Designing an antibody against thioredoxin

The target is a protein identified as thioredoxin, and the binder is an antibody Fv, made of a heavy-chain and a light-chain variable domain.

Target sequence: MKFEQPDDIQLDGLAERLDGLEETWGNALEKNLIEMNLDPNLKHSVIFIDNLETRVFCCEECDHWRRVEIRVYNEIADRKMCEDCDENY

Starting antibody: VH: QVQLVQSGAEVRKPGASVTVSCKTSGYTFTEYRMVWVRQAPGQGLEWMGVINPEKGLSYFAQKFKGRVTLTRDTSTSTVFMELSSLRSDDTAIYYCARVAKLEGGYYTPSALDFWGQGTLVTVSS VL: DIVMTQSPLSLPVTPGEAASISCRSSQSLVRKFDGNILDWYLQKPGQSPQLLIYLASYRYTGVPHRFSGSGSGTEFTLKISRVEAEDVGVYYCMQSKRPGTFGQGTKVEIK

Predicted starting complex, target first:
């Protein structure tokens, strides 16, 4: 699929809106993309996801949106998560 | 053909320890995590813990922390589950089960695709 | 911890009848790309459990099409369209979003 990609200003703004939310990945993205007048189908774009995930990610253990600086790979769970959730392992 | 073959039944007294082994074949041992599950007589399944056999790292359900140890021997493709300070309510069938690598969209699912035959551990005074 | 609650706990059925088993989680099991990290297992009498359904709705290899899974978020259902004698046993849901938690089990019996 081809989607018009957000520029860096739009990506930074989206990341700021997401950081600190406690919502599932799909719900958070869809709501905030719509509120920014961006295509909600961007949540299926690998290019978009890769660009957004240089800034923020949704922790797969707790559904908290966090800055990527605290993202770790947990070798027991075989997935990425925030440092806070990793500490429970 | 993936196989998980567990050691035989054990009888123990309260306060003792028991070790159950799970020998694997038919796949690359270090590539798959392994979970231990138990089932008391007439009861449901209870998740105990998981081991990453490549790194020897493990994680346990809170109920079992401090009493369960998971280890492995990569040269024999075998996982060992040790349960210490046994109580009569530890009487159960203990299973090892492999965490699958199945296709499911963006994630690798963590379903348990192959199970050992089970090992009965009886704790009686 | 994520608590899994099954209903019913006992389900007597007539062969050829449909069966439906519910599973509810205390937290959403949704992950990225709308994946629901919920599995279904069958334990036939005297046997080890076997995987039936993963990611709420995907049939594991070799599982008959009469088994289907559905649901999202916190509510999940396993359906057997036409129960056969070989389907008797105890059915468990398990979440694997966080290190696993099983439901209590649903015993399916021929009446």
């Amino acid at each position: 699929m081809k989607f018009e990609q957000p520029d860096d200003i739009q990506l930074d703004g989206l990341a700021e809106r997401l950081d600190g939310l406690e919502e599932t990945w799909g719900n958070a993205l869809e709501k905030n993309l719509i509120e920014m007048n961006l295509d909600p189908n961007l949540k299926h774009s690998v290019i978009f996801i890769d660009n957004l995930e240089t800034r923020v990610f949704c922790c797969e253990e707790c559904d908290h949106w966090r800055r990527v600086e605290i993202r770790v790979y947990n070798e027991i769970a075989d997935r990425k998560m925030c440092e806070d959730c990793d500490e429970n392992y | 053909q993936v196989q998980l073959v567990q050691s035989g039944a054990e009888v123990r007294k309260p306060g003792a320890s028991v070790t159950v082994s799970c020998k694997t074949s038919g796949y690359t041992f270090t590539e798959y995590r392994m979970v231990w599950v138990r089932q008391a007589p007439g009861q449901g399944l209870e998740w105990m813990g998981v081991i990453n056999p490549e790194k020897g790292l493990s994680y346990f359900a809170q109920k079992f922390k401090g009493r369960v140890t998971l280890t492995r021997d990569t040269s024999t493709s075998t996982v060992f589950m040790e349960l210490s300070s046994l109580r009569s309510d530890d009487t159960a069938i203990y299973y090892c089960a492999r965490v699958a690598k199945l296709e499911g969209g963006y994630y690798t699912p963590s379903a348990l695709d192959f199970w050992g035959q089970g090992t009965l551990v009886t704790v009686s005074s | 911890d994520i608590v899994m609650t099954q209903s019913p706990l006992s389900l007597p059925v007539t062969p050829g009848e449909a069966a439906s088993i519910s599973c509810r989680s205390s937290q959403s099991l949704v992950r990225k790309f709308d994946g629901n990290i919920l599995d279904w297992y069958l334990q036939k009498p005297g046997q080890s459990p076997q995987l039936l359904i993963y990611l709420a709705s995907y049939r594991y290899t070799g599982v008959p099409h009469r088994f289907s899974g559905s649901g999202s978020g916190t509510e999940f259902t396993l359906k057997i369209s036409r129960v056969e004698a070989e389907d008797v046993g105890v059915y468990y849901c398990m979440q694997s979003k966080r290190p696993g938690t099983f439901g209590q089990g649903t015993k399916v019996e021929i009446k």

The site of interest on the target spans helical residues such as W25, V46, I49 and E53, strand residues such as D63, Y73, D78 and R79, and loop residues including E60, E61, E75 to A77 and Y89. Positions are numbered sequentially along each chain, without a standard antibody scheme.

Every structure and outcome here is a computer prediction, and none has been tested by experiment. Each candidate is made from the best design so far, the incumbent, and compared with it. The first incumbent is the starting antibody, which has no reliable placement on the target.

Q: What comes of changing heavy-chain Y to F at position 107, in CDR-H3, and light-chain V to L at position 30, in CDR-L1?

A: The candidate ranks lower. One mutation removes a hydroxyl and the other lengthens a hydrophobic side chain, but neither antibody docks convincingly, so contacts cannot explain the difference. The starting antibody remains the incumbent.

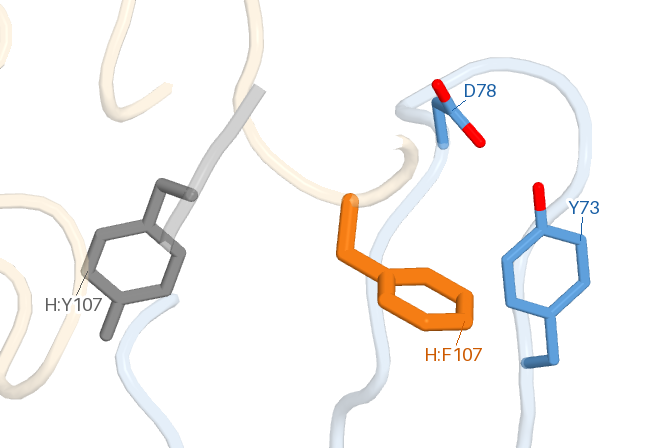
Heavy-chain Y to F at position 107 near target Y73 and D78, with the earlier antibody overlaid on the new pose; close-ups show the old side chain in gray, the new in orange and target residues in blue. Here and below, any dashes link polar atoms that lie close in one sampled model; a bond that most other predictions lack is treated as absent in the text.

Q: How do two light-chain mutations fare, R to K at position 31 in CDR-L1 and R to H at position 98 in CDR-L3?

A: This pair ranks far higher, and both mutations are carried forward. A well-defined complex now appears. Light-chain K31 lies against target E60, hydrogen bonds to its backbone and forms a salt bridge with D63. Light-chain H98 rests on target A77 and Y89 and hydrogen bonds to Y89. Lysine plausibly suits the acidic patch, and a compact polar ring the tyrosine, though the credit cannot be divided between them.

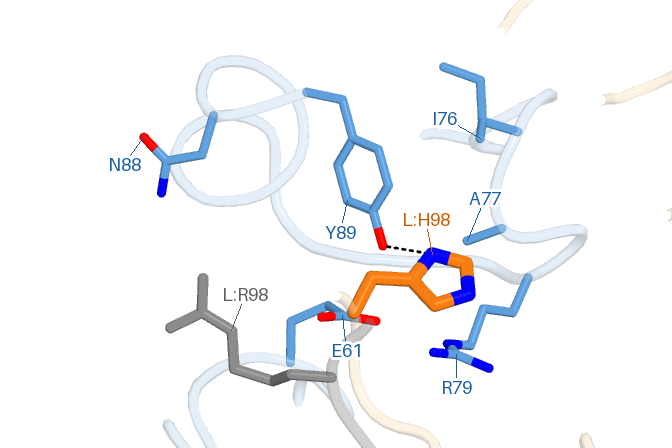
Light-chain R to H at position 98, with target residues including I76, A77, R79 and Y89.

Q: What about heavy-chain R to N at position 33, in CDR-H1, with Y to G at position 106, in CDR-H3?

A: It ranks lower and is set aside. Heavy-chain N33 keeps the arginine's hydrogen bonds to the backbone of target E75 and I76, but loses the hydrogen bond to Y73 and the salt bridge with D78. Glycine gives up the tyrosine's contact with target V46. Gains elsewhere, including a salt bridge from heavy-chain K55 to target E75, apparently do not compensate.

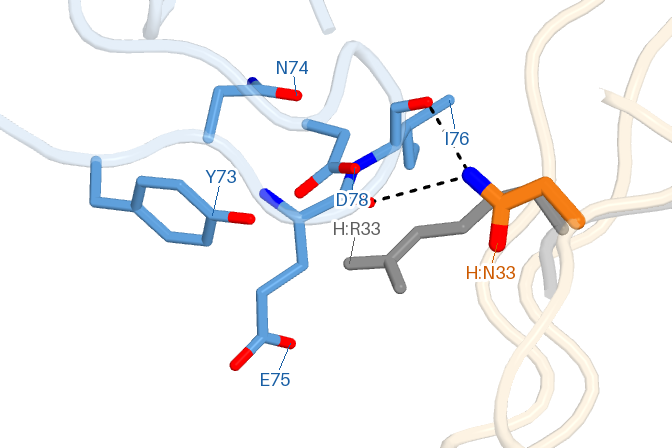
Heavy-chain R to N at position 33, beside target Y73, E75, I76 and D78.

Q: Suppose the only mutation is light-chain K to Y at position 97, in CDR-L3. Where does that rank?

A: Far lower, so the lysine stays. Light-chain K97 lies along target E61 and hydrogen bonds to its backbone. Tyrosine keeps the contact without the hydrogen bond, and light-chain K31 no longer leans on target E60. This acidic loop seems to prefer a flexible, positive side chain to a neutral ring.

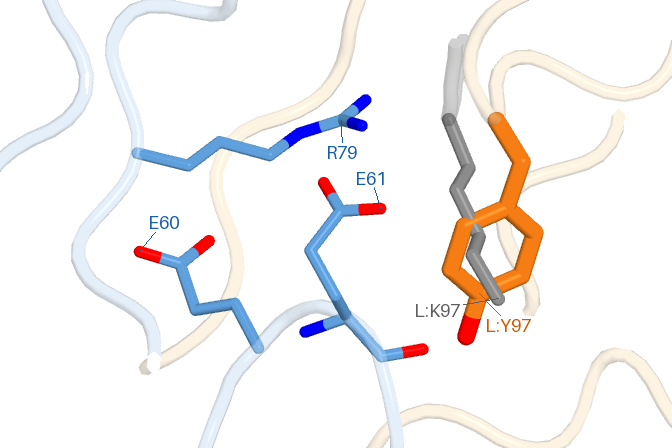
Light-chain K to Y at position 97, with target E60, E61 and R79.

Q: In heavy-chain CDR-H2, take K to Q at position 55, L to Y at position 57 and Y to I at position 59, and add light-chain K to R at position 32 in CDR-L1. What happens?

A: The candidate ranks far below the incumbent and is dropped. The model can no longer place it reliably. In the incumbent, those heavy-chain residues together cover target E75, I76 and Y89, while light-chain K32 touches W25 and forms a salt bridge with E53. Reshaping so much of CDR-H2 may spoil the fit, but no single mutation can be blamed.

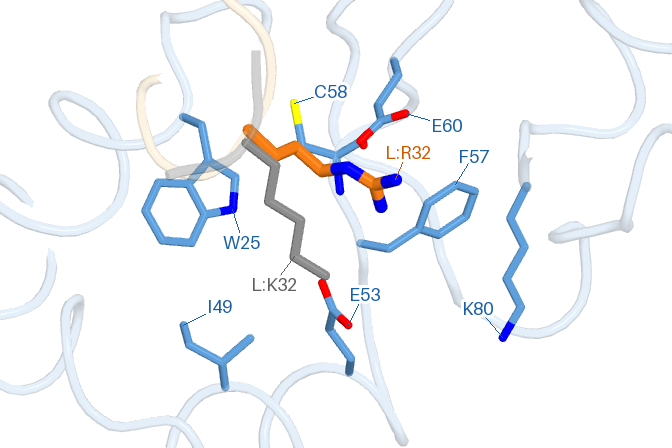
Light-chain K to R at position 32, overlaid on the earlier design's pose, with target residues including W25, I49, E53 and E60.

Q: And heavy-chain S to M at position 58, in CDR-H2, with Y to R at position 107?

A: This also ranks far lower, leaving the incumbent in place. Heavy-chain S58 only grazes target I76, and Y107 lies against E60. With the mutations, the docking becomes uncertain. Arginine might seem a natural partner for E60, but target R79 is also nearby and could repel it; the bulkier methionine may equally be responsible.

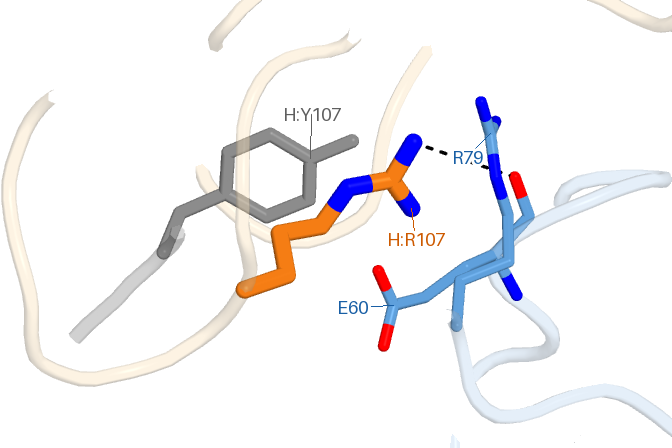
Heavy-chain Y to R at position 107, with target E60 and R79.

Q: What follows from heavy-chain G to D at position 56 in CDR-H2 and P to D at position 109 in CDR-H3, plus light-chain S to Q at position 96 and H to F at position 98 in CDR-L3?

A: The candidate ranks about level and is not adopted. Neither heavy-chain position holds a lasting contact, before or after. Light-chain Q96 loses the backbone hydrogen bond that serine makes to target R79, and F98 still rests on A77 and Y89 but cannot hydrogen bond. Elsewhere, heavy-chain Y107 gains a hydrogen bond to target E60, heavy-chain S110 loses one to R79, and light-chain F33 leaves W25. Gains and losses may cancel.

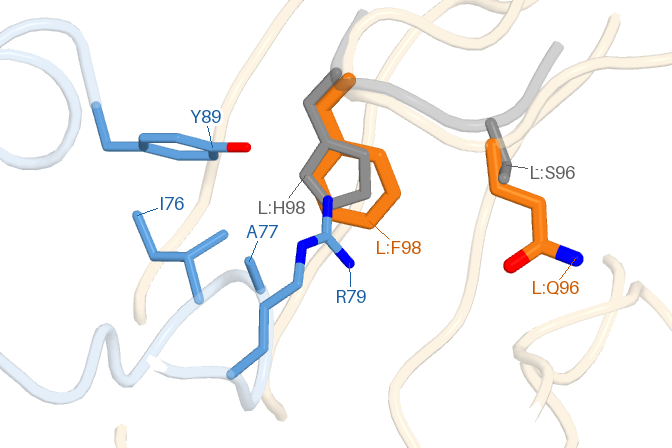
Light-chain H to F at position 98 and S to Q at position 96, with target I76, A77, R79 and Y89.

Q: How does heavy-chain Y to H at position 107 do alongside light-chain F to A at position 33, in CDR-L1?

A: The pair ranks far lower and is discarded. Histidine still contacts target E60. The visible loss is in the light chain, where F33 covers target W25 and I49 but alanine merely brushes W25. Uncovering that hydrophobic surface is a likely cost, though the histidine may contribute.

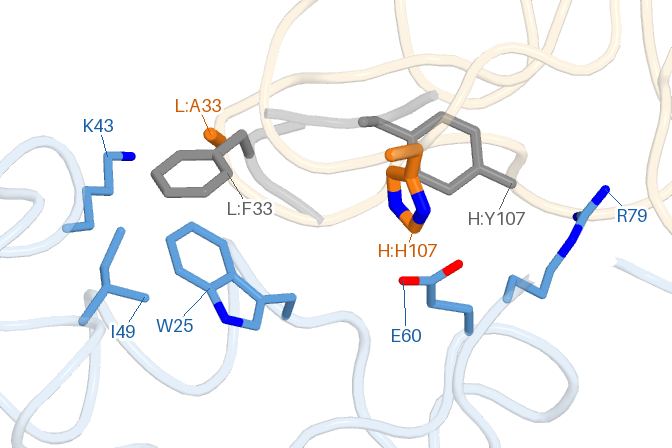
Light-chain F to A at position 33 and heavy-chain Y to H at position 107, with target W25, K43, I49, E60 and R79.

Q: What does heavy-chain K to R at position 101, in CDR-H3, do alone?

A: The rank is essentially unchanged, and the incumbent stays. Lysine hardly reaches target D78, whereas arginine forms a salt bridge with it. Heavy-chain R33 already pairs with that aspartate, which may be why another partner adds little.

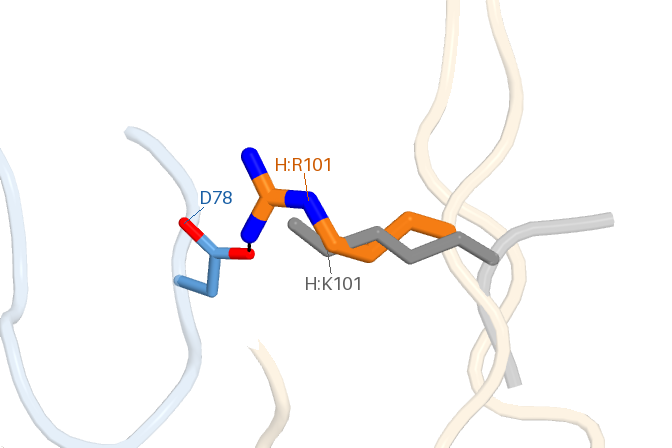
Heavy-chain K to R at position 101, beside target D78.

Q: Consider heavy-chain Y to H at position 32 and R to N at position 33 in CDR-H1, with A to G at position 100 and S to R at position 110 in CDR-H3. How does the set compare?

A: It ranks far lower, and nothing is kept. No dependable complex emerges. In the incumbent, heavy-chain Y32 and A100 make no consistent contact, S110 hydrogen bonds to target R79, and R33 ties together Y73, E75, I76 and D78. Losing that arginine is a plausible cause, but asparagine there docked earlier, so the other mutations probably matter too.

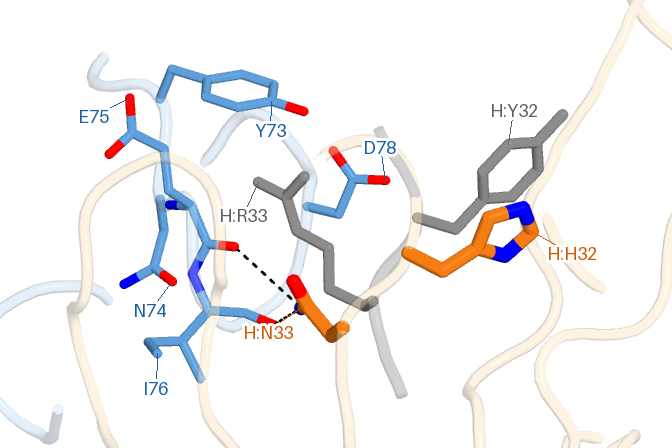
Heavy-chain R to N at position 33 and Y to H at position 32, with target Y73, E75, I76 and D78.

Q: What is the effect of light-chain K to D at position 97?

A: The candidate ranks far lower, and lysine is retained. Its grip on target E61 gives way to an uncertain placement of the whole antibody. Aspartate is short and would bring negative charge toward target E60 and E61. Together with the tyrosine result, this suggests that the positive charge and reach of lysine matter here.

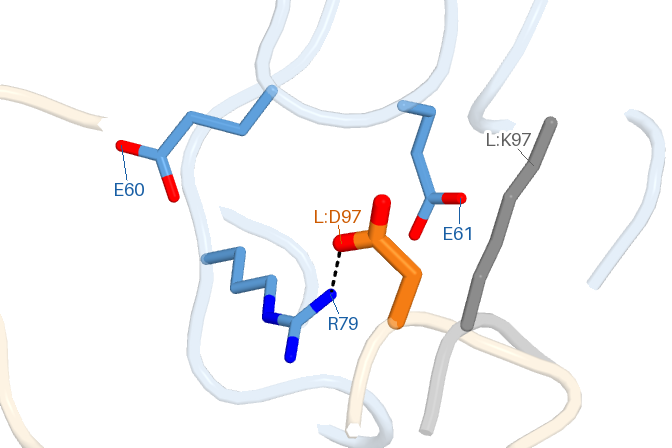
Light-chain K to D at position 97, with target E60, E61 and R79.

Q: Where does light-chain V to T at position 30 land?

A: It ranks about the same, so valine stays. Valine only skims target T24 and D63, and the similarly sized but more polar threonine makes no persistent contact. This position seems peripheral to the interface.

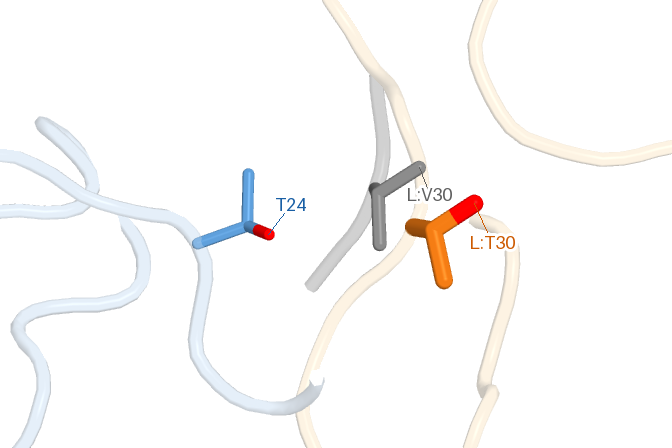
Light-chain V to T at position 30, near target T24.

Q: What if heavy-chain R to T at position 33, S to F at position 58 and Y to F at position 106 come with light-chain S to P at position 28, in CDR-L1?

A: The combination ranks far lower and is rejected. Heavy-chain T33 just grazes target I76, forfeiting the arginine's hydrogen bonds and salt bridge. Heavy-chain F58 and F106 keep much the same contacts as before, with target I76 and V46 respectively. Light-chain P28 trades a faint touch on target D63 for contact with T24. Despite gains elsewhere, every candidate replacing heavy-chain R33 has ranked lower, although none changes it alone.

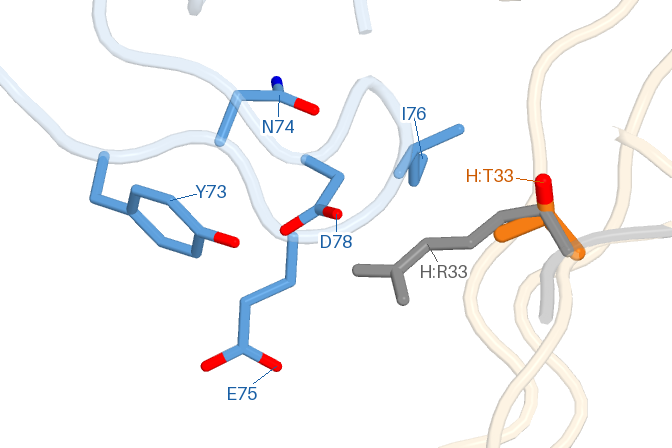
Heavy-chain R to T at position 33, beside target Y73, E75, I76 and D78.

Q: How does light-chain F to V at position 33 fare by itself?

A: It ranks lower, so phenylalanine remains. Valine reaches target W25 but not I49, which heavy-chain Y106 now contacts. As with alanine, a smaller side chain appears to cover this helical surface less well than the aromatic ring.

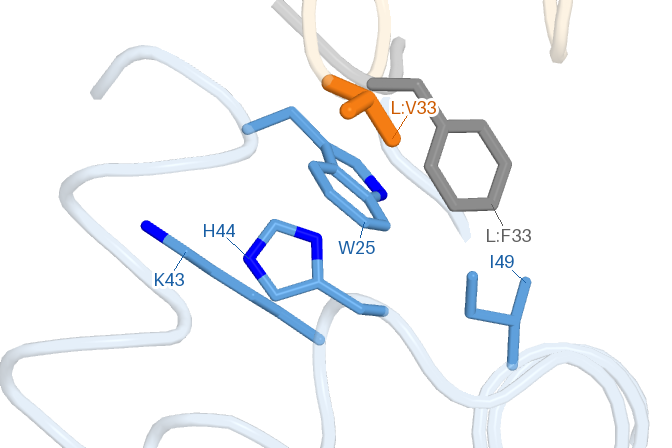
Light-chain F to V at position 33, with target W25, K43, H44 and I49.

Q: What happens with heavy-chain P to S at position 109?

A: The candidate ranks higher and becomes the incumbent. Neither residue holds a contact with the target, so the effect is probably indirect. Heavy-chain Y107 gains a hydrogen bond to target E60, while heavy-chain S110 loses its bond to R79 and light-chain F33 moves off W25. Removing proline may let CDR-H3 settle differently. The same shifts accompanied aspartate here in a candidate that ranked level, however, so they do not fully explain the gain.

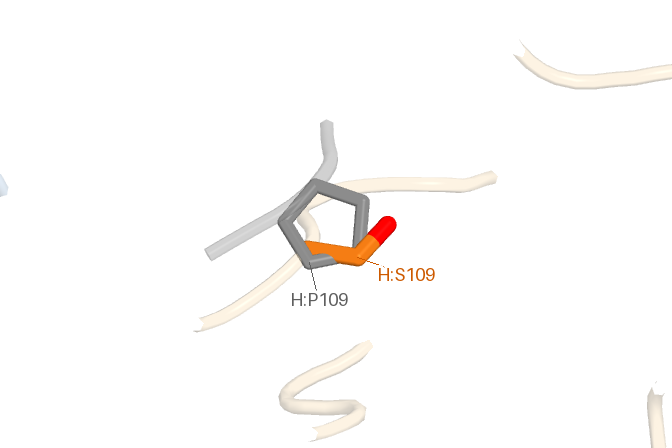
Heavy-chain P to S at position 109, with no target residue close enough to be drawn.

Q: What results from heavy-chain V to I at position 99, K to R at position 101 and S to R at position 110, all in CDR-H3, with light-chain K to R at position 32?

A: This candidate ranks higher, and all four mutations are kept. Heavy-chain I99, like valine, has no regular target contact, while R101 again forms a salt bridge with target D78. Where serine only brushes target R79, heavy-chain R110 lies against it, despite their like charges, and hydrogen bonds to the backbone of D78. Light-chain R32 preserves lysine's contact with target W25 and salt bridge with E53. Heavy-chain T108 gains a backbone hydrogen bond to target R79, and heavy-chain R33 loses its bond to I76.

Closer engagement of target D78 and R79 may explain the gain, but only R101 has been tried alone, with no benefit then. Heavy-chain R110 and light-chain R32 each appeared in a much lower-ranking candidate, so a group's outcome is a poor verdict on any one member.

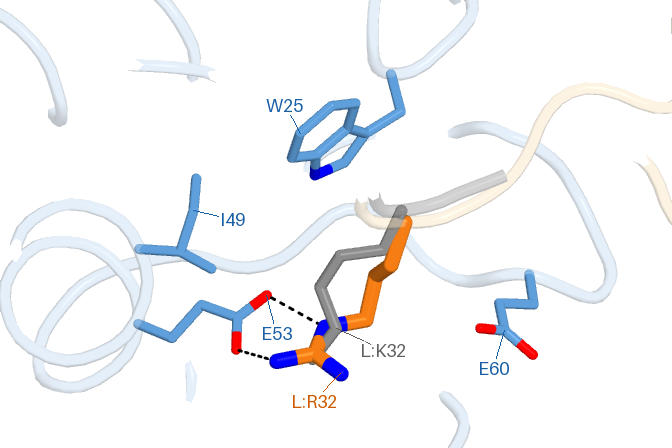
Light-chain K to R at position 32, with target W25, I49, E53 and E60.

That candidate is the best overall. It ranks far higher than the starting antibody, and its interface is predicted with confidence. It carries light-chain K31, R32 and H98, and heavy-chain I99, R101, S109 and R110.

Final antibody: VH: QVQLVQSGAEVRKPGASVTVSCKTSGYTFTEYRMVWVRQAPGQGLEWMGVINPEKGLSYFAQKFKGRVTLTRDTSTSTVFMELSSLRSDDTAIYYCARIARLEGGYYTSRALDFWGQGTLVTVSS VL: DIVMTQSPLSLPVTPGEAASISCRSSQSLVKRFDGNILDWYLQKPGQSPQLLIYLASYRYTGVPHRFSGSGSGTEFTLKISRVEAEDVGVYYCMQSKHPGTFGQGTKVEIK

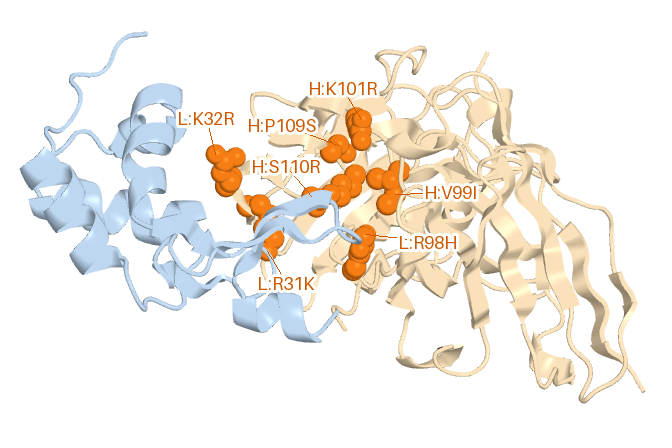
The whole final complex, with the target in pale blue, the antibody in pale orange and the side chains that differ from the start as orange spheres.

Against this largely acidic site, the predictions favor long, positive side chains. Light-chain K31 meets target E60 and D63, light-chain R32 meets E53, and light-chain K97 meets E61. Heavy-chain R33 links target Y73, E75 and D78, supported around D78 and R79 by heavy-chain R101 and R110. The opposite pairing also occurs, between light-chain D34 and target K43.

The favored design also supplies rings and hydrophobic surface: light-chain F33 against target V46 and I49, light-chain H98 against A77 and Y89, heavy-chain Y106 against V46, heavy-chain Y107 against E60 and R79, and heavy-chain L57 and Y59 around I76. Just off the interface, serine is preferred to proline at heavy-chain position 109.

The predictions argue against tyrosine or aspartate at light-chain position 97 and against shrinking light-chain F33. Less directly, since those mutations came in groups, they discourage replacing heavy-chain R33 or Y107 and remodelling several CDR-H2 contacts at once.